Designing a minibinder for an expansin-like EG45 domain protein

Our site has a striking landmark: a phenylalanine in a loop near the target's N-terminus, surrounded by hydrophobic side chains from the starting binder. The target is an expansin-like EG45 domain-containing protein from leotiomyceta, and the binder is a helical protein of 91 residues. Every structure and every effect on binding here is computed, not measured.

Target sequence: MLTILPFTAFLGLAAAQTYKASFTKYGAGDSFGSPNCNTKTAACGFYTQPGYSAAVSQNLFGVGPGAGAGPACGTCWKVTANTDSSGNRLSNAGNSIVVQVNNLCPAQGNPLCSQNGLSGTNQYGTNVNFDLCSDSGAAGALFGNSGVGLAVGTATKVSCS

Starting binder sequence: MEYILKRLSPEVQKKLRRIDKLVERLFKKYKLKSLTPGDLERIKNDPDAQEVVRIQEELFKAHKGNPKVVGSLENYLEDIALYYIEKYKNQ

The two are predicted to dock like this:
Amino acid sequence: MLTILPFTAFLGLAAAQTYKASFTKYGAGDSFGSPNCNTKTAACGFYTQPGYSAAVSQNLFGVGPGAGAGPACGTCWKVTANTDSSGNRLSNAGNSIVVQVNNLCPAQGNPLCSQNGLSGTNQYGTNVNFDLCSDSGAAGALFGNSGVGLAVGTATKVSCS
Amino acid sequence: MEYILKRLSPEVQKKLRRIDKLVERLFKKYKLKSLTPGDLERIKNDPDAQEVVRIQEELFKAHKGNPKVVGSLENYLEDIALYYIEKYKNQ
Repeated sequence: MLTILPFTAFLGLAAAQTYKASFTKYGAGDSFGSPNCNTKTAACGFYTQPGYSAAVSQNLFGVGPGAGAGPACGTCWKVTANTDSSGNRLSNAGNSIVVQVNNLCPAQGNPLCSQNGLSGTNQYGTNVNFDLCSDSGAAGALFGNSGVGLAVGTATKVSCS
Repeated sequence: MEYILKRLSPEVQKKLRRIDKLVERLFKKYKLKSLTPGDLERIKNDPDAQEVVRIQEELFKAHKGNPKVVGSLENYLEDIALYYIEKYKNQ
């Protein structure tokens, strides 16, 4: 039996929370008819927060649709974009922002968000997907003038302070 | 961090605030800049560090079988660590 609470797990230091990540965007005016994601109540139950927000793949979010807020709600992540969907380096590779998780990207019907656990990957070989709320400014800030609708890079858990 | 805390019971919130206080005390007392294995070895016998571990074990034991609460506890405890590492990285 693995023990997750010995002294070596002091404050959850058993593993760094950095993942290979894919990045997409959603929000008002997208081709899916999304509502304004900066003013509408999201799966985490809060709808307004200064700063950047994102929905995350269900494996990270921690619960499925209809189950309310998951354990990842309110956590903050430094997200860094490096390549496009084909593996080509972005013109702004290494660009990073901090986002707060407030929403779910459900696994059903969303191959980018259907990874089996945090060691599983989607079709881009990434462990997690962050769907950036364009209405919060997150997508514009991360993608900049790169012209992409999908990027690959990393997501590292950080303090929200 | 405040969002996670508010979704937990008042009893759990009190215990997490206690952990927060003890962790900052440890950073100041030992002039910690991080929580490397060497740092953890330096503090492992300190009563404040032992109290943090005791409270952690109590919280996880009390909520085993509720994965949403356990996950939230894990994330909040890590946020405490990340916060003080960043705050004191240059001391």

That landmark is the target's Phe10. Along with its neighbors Phe7 and Leu11, it meets the binder's middle helices. The binder's first helix lies by the target's Phe46 and Cys73, while the fifth runs past the target's Pro71 and Lys157 to its C-terminus. A script chooses the edits, and we compare each variant with the working design, the best one so far.

Variant 1. We begin with G71L/L77W, both in the binder's fifth helix. Gly71 just grazes the target's Pro71, and Leu77 rests on the target's Leu11. Computed binding goes down. The variant has no reliable pose, so we have no new contacts to read. Both edits add bulk and may crowd the interface, but we cannot tell which matters. The starting binder remains our working design.

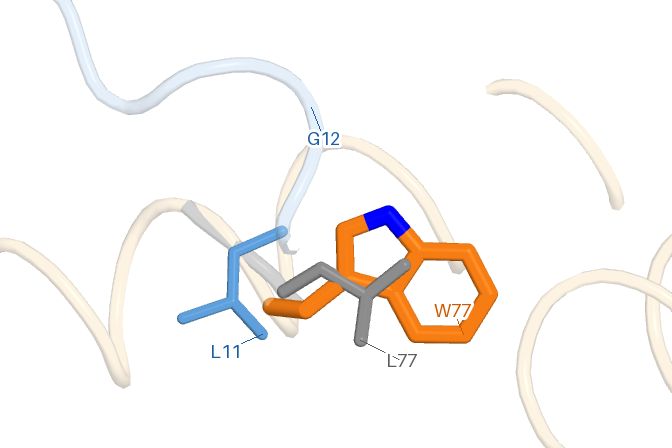
L77W is shown near the target's Leu11 and Gly12, with the old side chain gray, the new one orange and target residues blue, as in all the close-ups. Throughout, dashed lines are the polar contacts of just the one model drawn; some don't hold up in repeat predictions, and the text doesn't count them.

Variant 2. Next comes D79E. The binder's Asp79, in the fifth helix, hydrogen-bonds to the backbone of the target's Cys160. This variant scores below the working design in the prediction and is dropped. Its placement on the target is uncertain. Glutamate keeps the charge but adds a methylene, so the likely lesson is that this backbone bond needs aspartate's shorter reach.

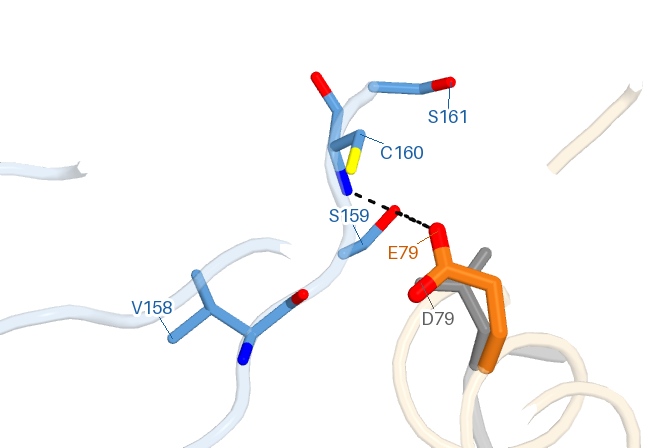
D79E appears beside the target's Val158, Ser159, Cys160 and Ser161.

Variant 3. Y3E takes us to the first helix. Here the binder's Tyr3 lies against the target's Cys44, Phe46 and Cys73 and hydrogen-bonds to the Cys44 backbone. With this edit, computed binding goes down, and no dependable pose emerges. At this stage the helix probably relies on the ring's broad packing, which glutamate cannot supply. We keep the tyrosine.

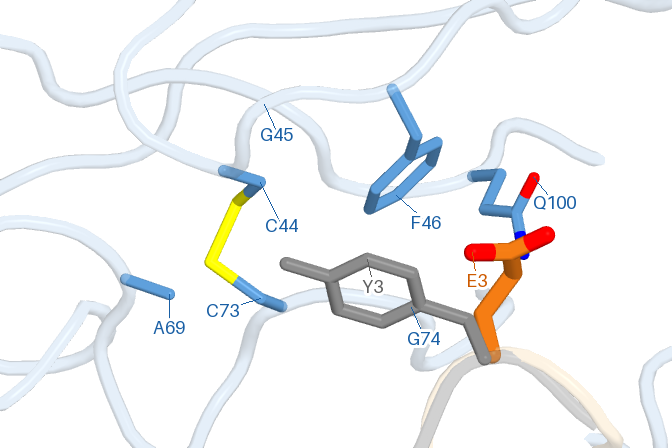
Y3E is shown with target residues including Cys44, Phe46, Cys73 and Gln100.

Variant 4. Now consider A49F/E78L. The binder's Ala49, in the fourth helix, touches the target's Phe7. Its Glu78, in the fifth, forms a salt bridge with the target's Lys157 and a backbone-to-backbone hydrogen bond with Leu11. Computed binding goes down, so neither edit stays. Again the pose is unresolved. Leucine cannot make the salt bridge, and phenylalanine may not fit where alanine sat; either could explain the result.

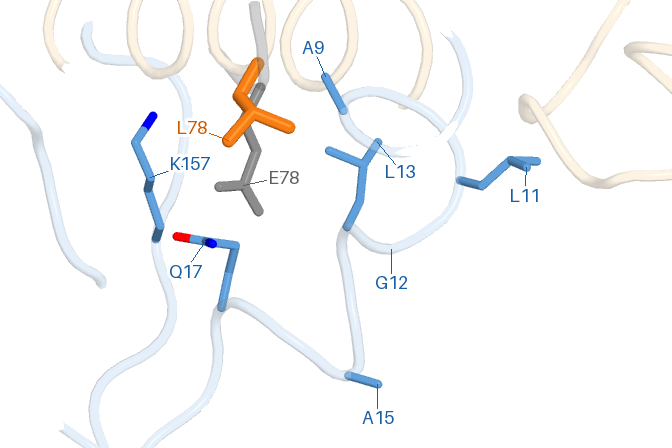
E78L is drawn among target residues including Leu11, Gly12 and Lys157.

Variant 5. K61E/K68V replaces two binder lysines. Lys61, in the fourth helix, has no lasting contact with the target. Lys68, in the fifth, leans on the target's Val63 and hydrogen-bonds to the Ala67 backbone. Computed binding goes up, and this becomes the working design. Val68 now sits against the target's Gly70 and Pro71, while Glu61 still has no steady partner. Elsewhere, the binder's Met1 gains packing on the target's Cys160 and its Asp79 on Ser159, though its Asn75 loses a hydrogen bond to Lys157. A compact nonpolar side chain plausibly suits the glycine-proline surface, but the charge reversal at 61 may also contribute.

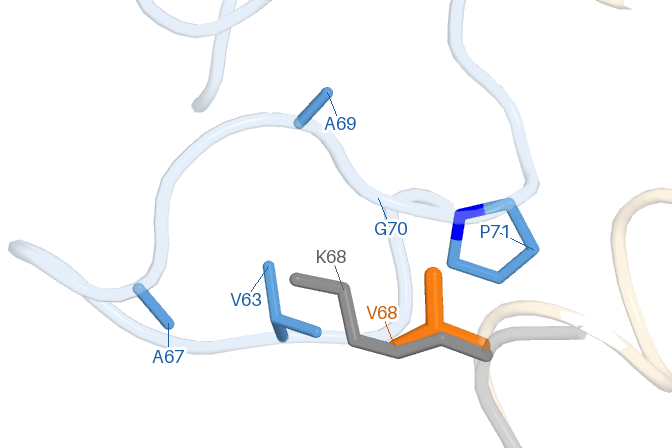
K68V is shown by the target's Val63, Ala67, Gly70 and Pro71.

Variant 6. In R7M/S72M, the binder's Arg7, on the first helix, only brushes the target's Ala69, and its Ser72, on the fifth, brushes Pro71. The pair scores above the working design in the prediction, and we carry both forward. Met7 packs against the target's Ala69, while Met72 lightly touches Ala69, Gly70 and Pro71. Meanwhile the binder's Tyr3 lets go of the target's Cys44 and Cys73. Nonpolar side chains seem to suit this loop of small nonpolar residues, although we cannot divide the credit.

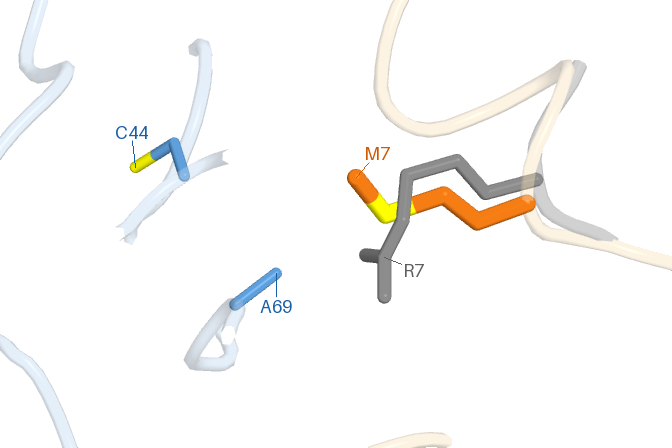
R7M appears with the target's Cys44 and Ala69.

Variant 7. A49F/M72S changes two lightly engaged binder positions. Ala49 now skims the target's Phe10, and Met72 skims the loop from Ala69 to Pro71. Computed binding goes down sharply, and we discard the pair. There is no trustworthy pose to inspect. Both variants containing Phe49 have lost ground, which suggests limited room there, but removing the methionine could matter just as much.

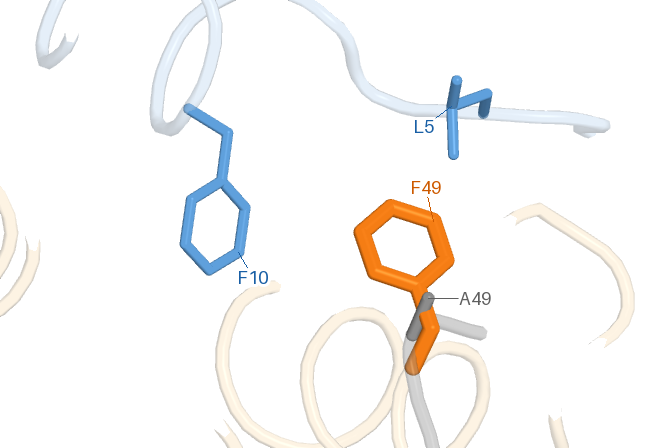
A49F is shown near the target's Leu5 and Phe10.

Variant 8. With V23L/L77A, we enlarge one side chain and shrink another. The binder's Val23, in the second helix, and its Leu77 both rest on the target's Leu11. Computed binding is about unchanged, so the working design stands. The pose shifts: Leu23 reaches the target's Phe10 and Leu11, and Ala77 meets Ala9 and Phe10. Other contacts are exchanged, with the binder's Leu16 picking up Phe10 as its Leu35 loses it, and its Met7 moving from the target's Ala69 to Cys73. This hydrophobic patch can apparently repack with little net effect.

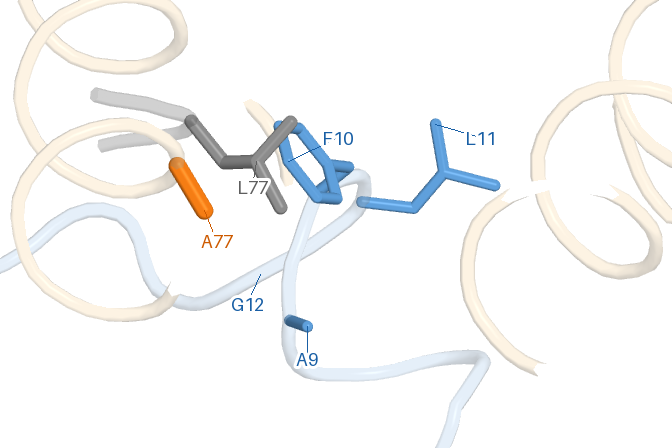
L77A is drawn beside the target's Ala9, Phe10, Leu11 and Gly12.

Variant 9. L35A trims a binder loop residue that lies on the target's Phe10 and Leu13. Computed binding holds roughly level, and we stay with leucine. Ala35 keeps only a faint touch on Leu13, and the binder's Met1 loses contact with the target's Thr75. Leu35 therefore seems dispensable, perhaps because other binder residues still cover Phe10.

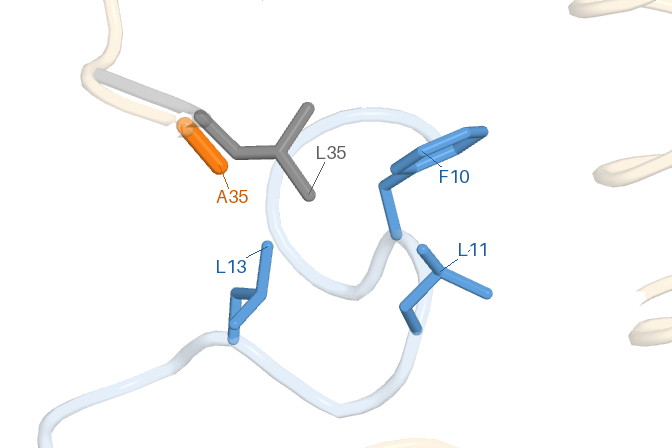
L35A is shown with the target's Phe10, Leu11 and Leu13.

Variant 10. We return to Y3E, now in a binder whose Tyr3 packs only on the target's Phe46. This time computed binding goes up, and the edit joins the working design. Glu3 keeps the Phe46 contact and hydrogen-bonds to the target's Gln49 and Gln100, whose amides are natural donors for a carboxylate. Why the reversal from variant 3? The tyrosine has already lost its cysteine contacts, so replacing it probably costs less, and the intervening edits may help hold the binder in place.

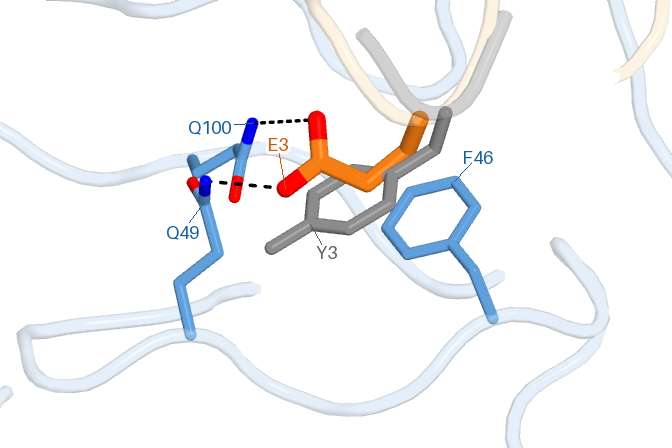
Y3E appears with the target's Phe46, Gln49 and Gln100.

Variant 11. The next pair is F60I/Y83T. The binder's Phe60, in the fourth helix, has no persistent target contact, and its Tyr83, in the fifth, lies against the target's terminal Ser161. In the prediction this variant scores above the working design and replaces it. Thr83 hydrogen-bonds to the target's Ser159 and Ser161, Ile60 has no steady partner, and the binder's Asn75 loses its packing on Lys157. A hydroxyl close to the helix seems well placed for these serines, although an indirect effect of Ile60 remains possible.

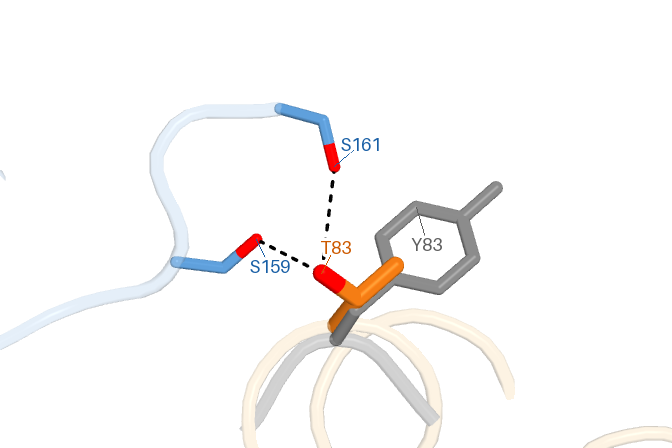
Y83T is shown beside the target's Ser159 and Ser161.

Variant 12. M7F revisits the first helix, where the binder's Met7 currently touches the target's Phe46. Computed binding goes up, and we adopt the edit. The binder's new Phe7 settles on the target's Ala69, and its neighbor Lys6 gains a hydrogen bond to the backbone of the target's Gly45. The rigid ring may seat this helix better than flexible methionine does.

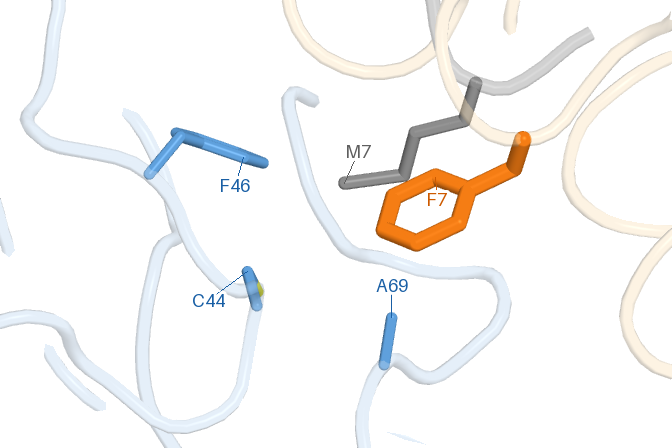
M7F is drawn with the target's Cys44, Phe46 and Ala69.

Variant 13. V68Y puts a ring where the binder's Val68 rests on the target's Gly70 and Pro71. The result is a predicted score far below the working design's, so valine stays. Tyr68 leaves those residues for the target's Val63, which the original lysine also touched. The larger side chain probably cannot tuck against the glycine-proline surface.

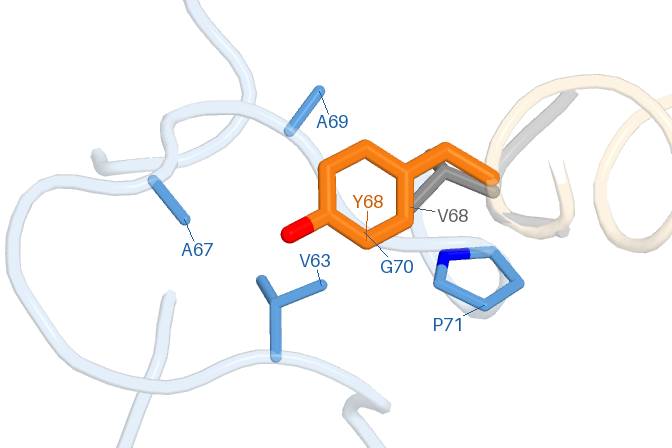
V68Y appears near the target's Val63, Gly70 and Pro71.

Variant 14. Now take E3W/V68I. The binder's Glu3 packs on the target's Phe46 and hydrogen-bonds to Gln100, while its Val68 sits on Gly70 and Pro71. Computed binding goes down steeply, and both edits are set aside. Trp3 covers the target's Phe46, Cys73 and Gly74 but lacks the Gln100 bond, and Ile68 turns to Val63. The binder's Ile4 also loses the target's Cys73, and its Lys6 loses the Gly45 bond. Tryptophan may displace the first helix, and even isoleucine may be too large at 68, but these effects are not separated.

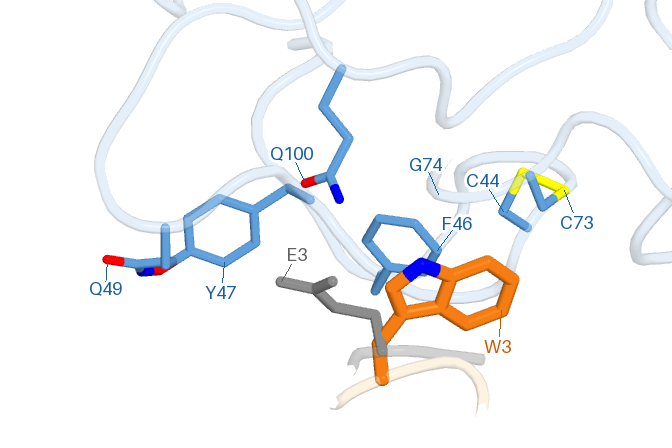
E3W is shown among target residues including Phe46, Cys73, Gly74 and Gln100.

Variant 15. M72S/T83Y restores two starting residues. The binder's Met72 now packs on the target's Ala69, and its Thr83 hydrogen-bonds to Ser159 and Ser161. This variant scores well below the working design, a large predicted loss, and we leave it behind. Ser72 only grazes the target's Gly70 and Pro71, and Tyr83 lies on Ser161 without those bonds. Farther away, the binder's Glu3 and Lys6 lose their hydrogen bonds, and its Val68 slips off Pro71. One or both of the replaced side chains probably steady the wider interface.

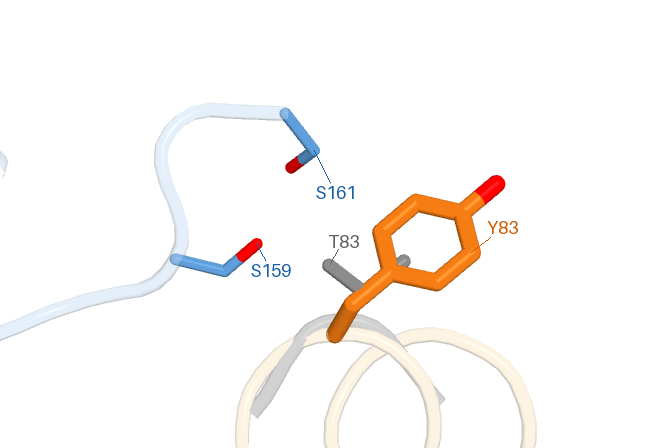
T83Y is drawn beside the target's Ser159 and Ser161.

Variant 16. V52F/G71F introduces two aromatic rings. The binder's Val52, in the fourth helix, nestles against the target's Phe10 and Leu11, and its Gly71 is barely in contact with Pro71. Computed binding goes down by a wide margin, and the working design stands. No convincing pose is found. As in variant 1, enlarging Gly71 accompanies a loss, which suggests crowding, though Phe52 could also be responsible.

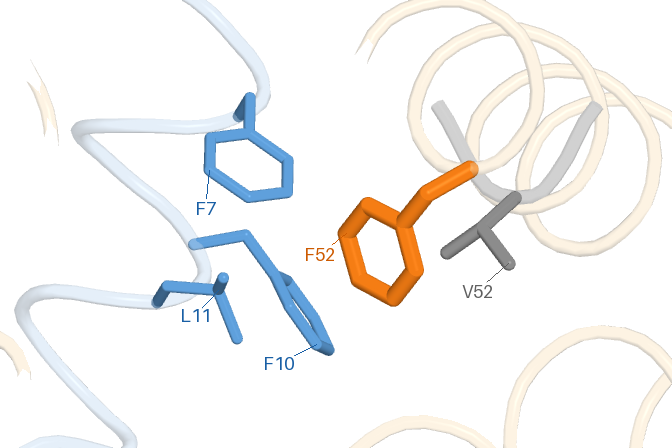
V52F is shown with the target's Phe7, Phe10 and Leu11.

The best design overall is variant 12, which carries Y3E/R7F/F60I/K61E/K68V/S72M/Y83T relative to the start. Its computed binding is far above the starting binder's, and its interface is predicted with confidence.

Final binder sequence: MEEILKFLSPEVQKKLRRIDKLVERLFKKYKLKSLTPGDLERIKNDPDAQEVVRIQEELIEAHKGNPVVVGMLENYLEDIALTYIEKYKNQ

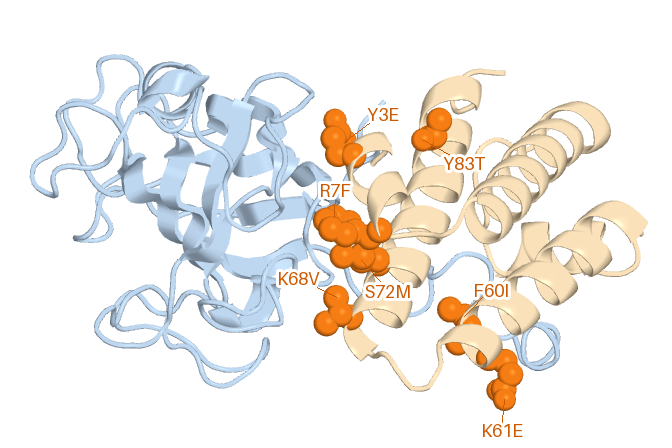
The whole final complex is shown with the target pale blue, the binder pale orange and the side chains that differ from the start as orange spheres.

So what does this target want from a binder? The predictions favor hydrophobic cover for the target's Phe7, Phe10 and Leu11, supplied by binder residues such as Val23, Leu40, Val52, Val53 and Leu77, with Gln56 bonding to the loop's backbone. For the target's Ala69 to Pro71, they favor a compact valine at binder position 68, phenylalanine at 7 and methionine at 72. At the target's C-terminal end, the favored binder has Glu78 paired with Lys157, a short Asp79 reaching the Cys160 backbone, and Thr83 bonding to the serines. Glutamate at binder position 3 suits the target's Gln100, but is favored only after the other edits have shifted the contacts.

The predictions argue against lengthening Asp79 or enlarging Val68. They also suggest caution with bulky residues at binder positions 3, 49, 52, 71 and 77, and with removing the charge at 78, although that evidence comes from paired edits. Overall, they favor side chains sized to the local surface, with polar groups placed where the target offers a partner.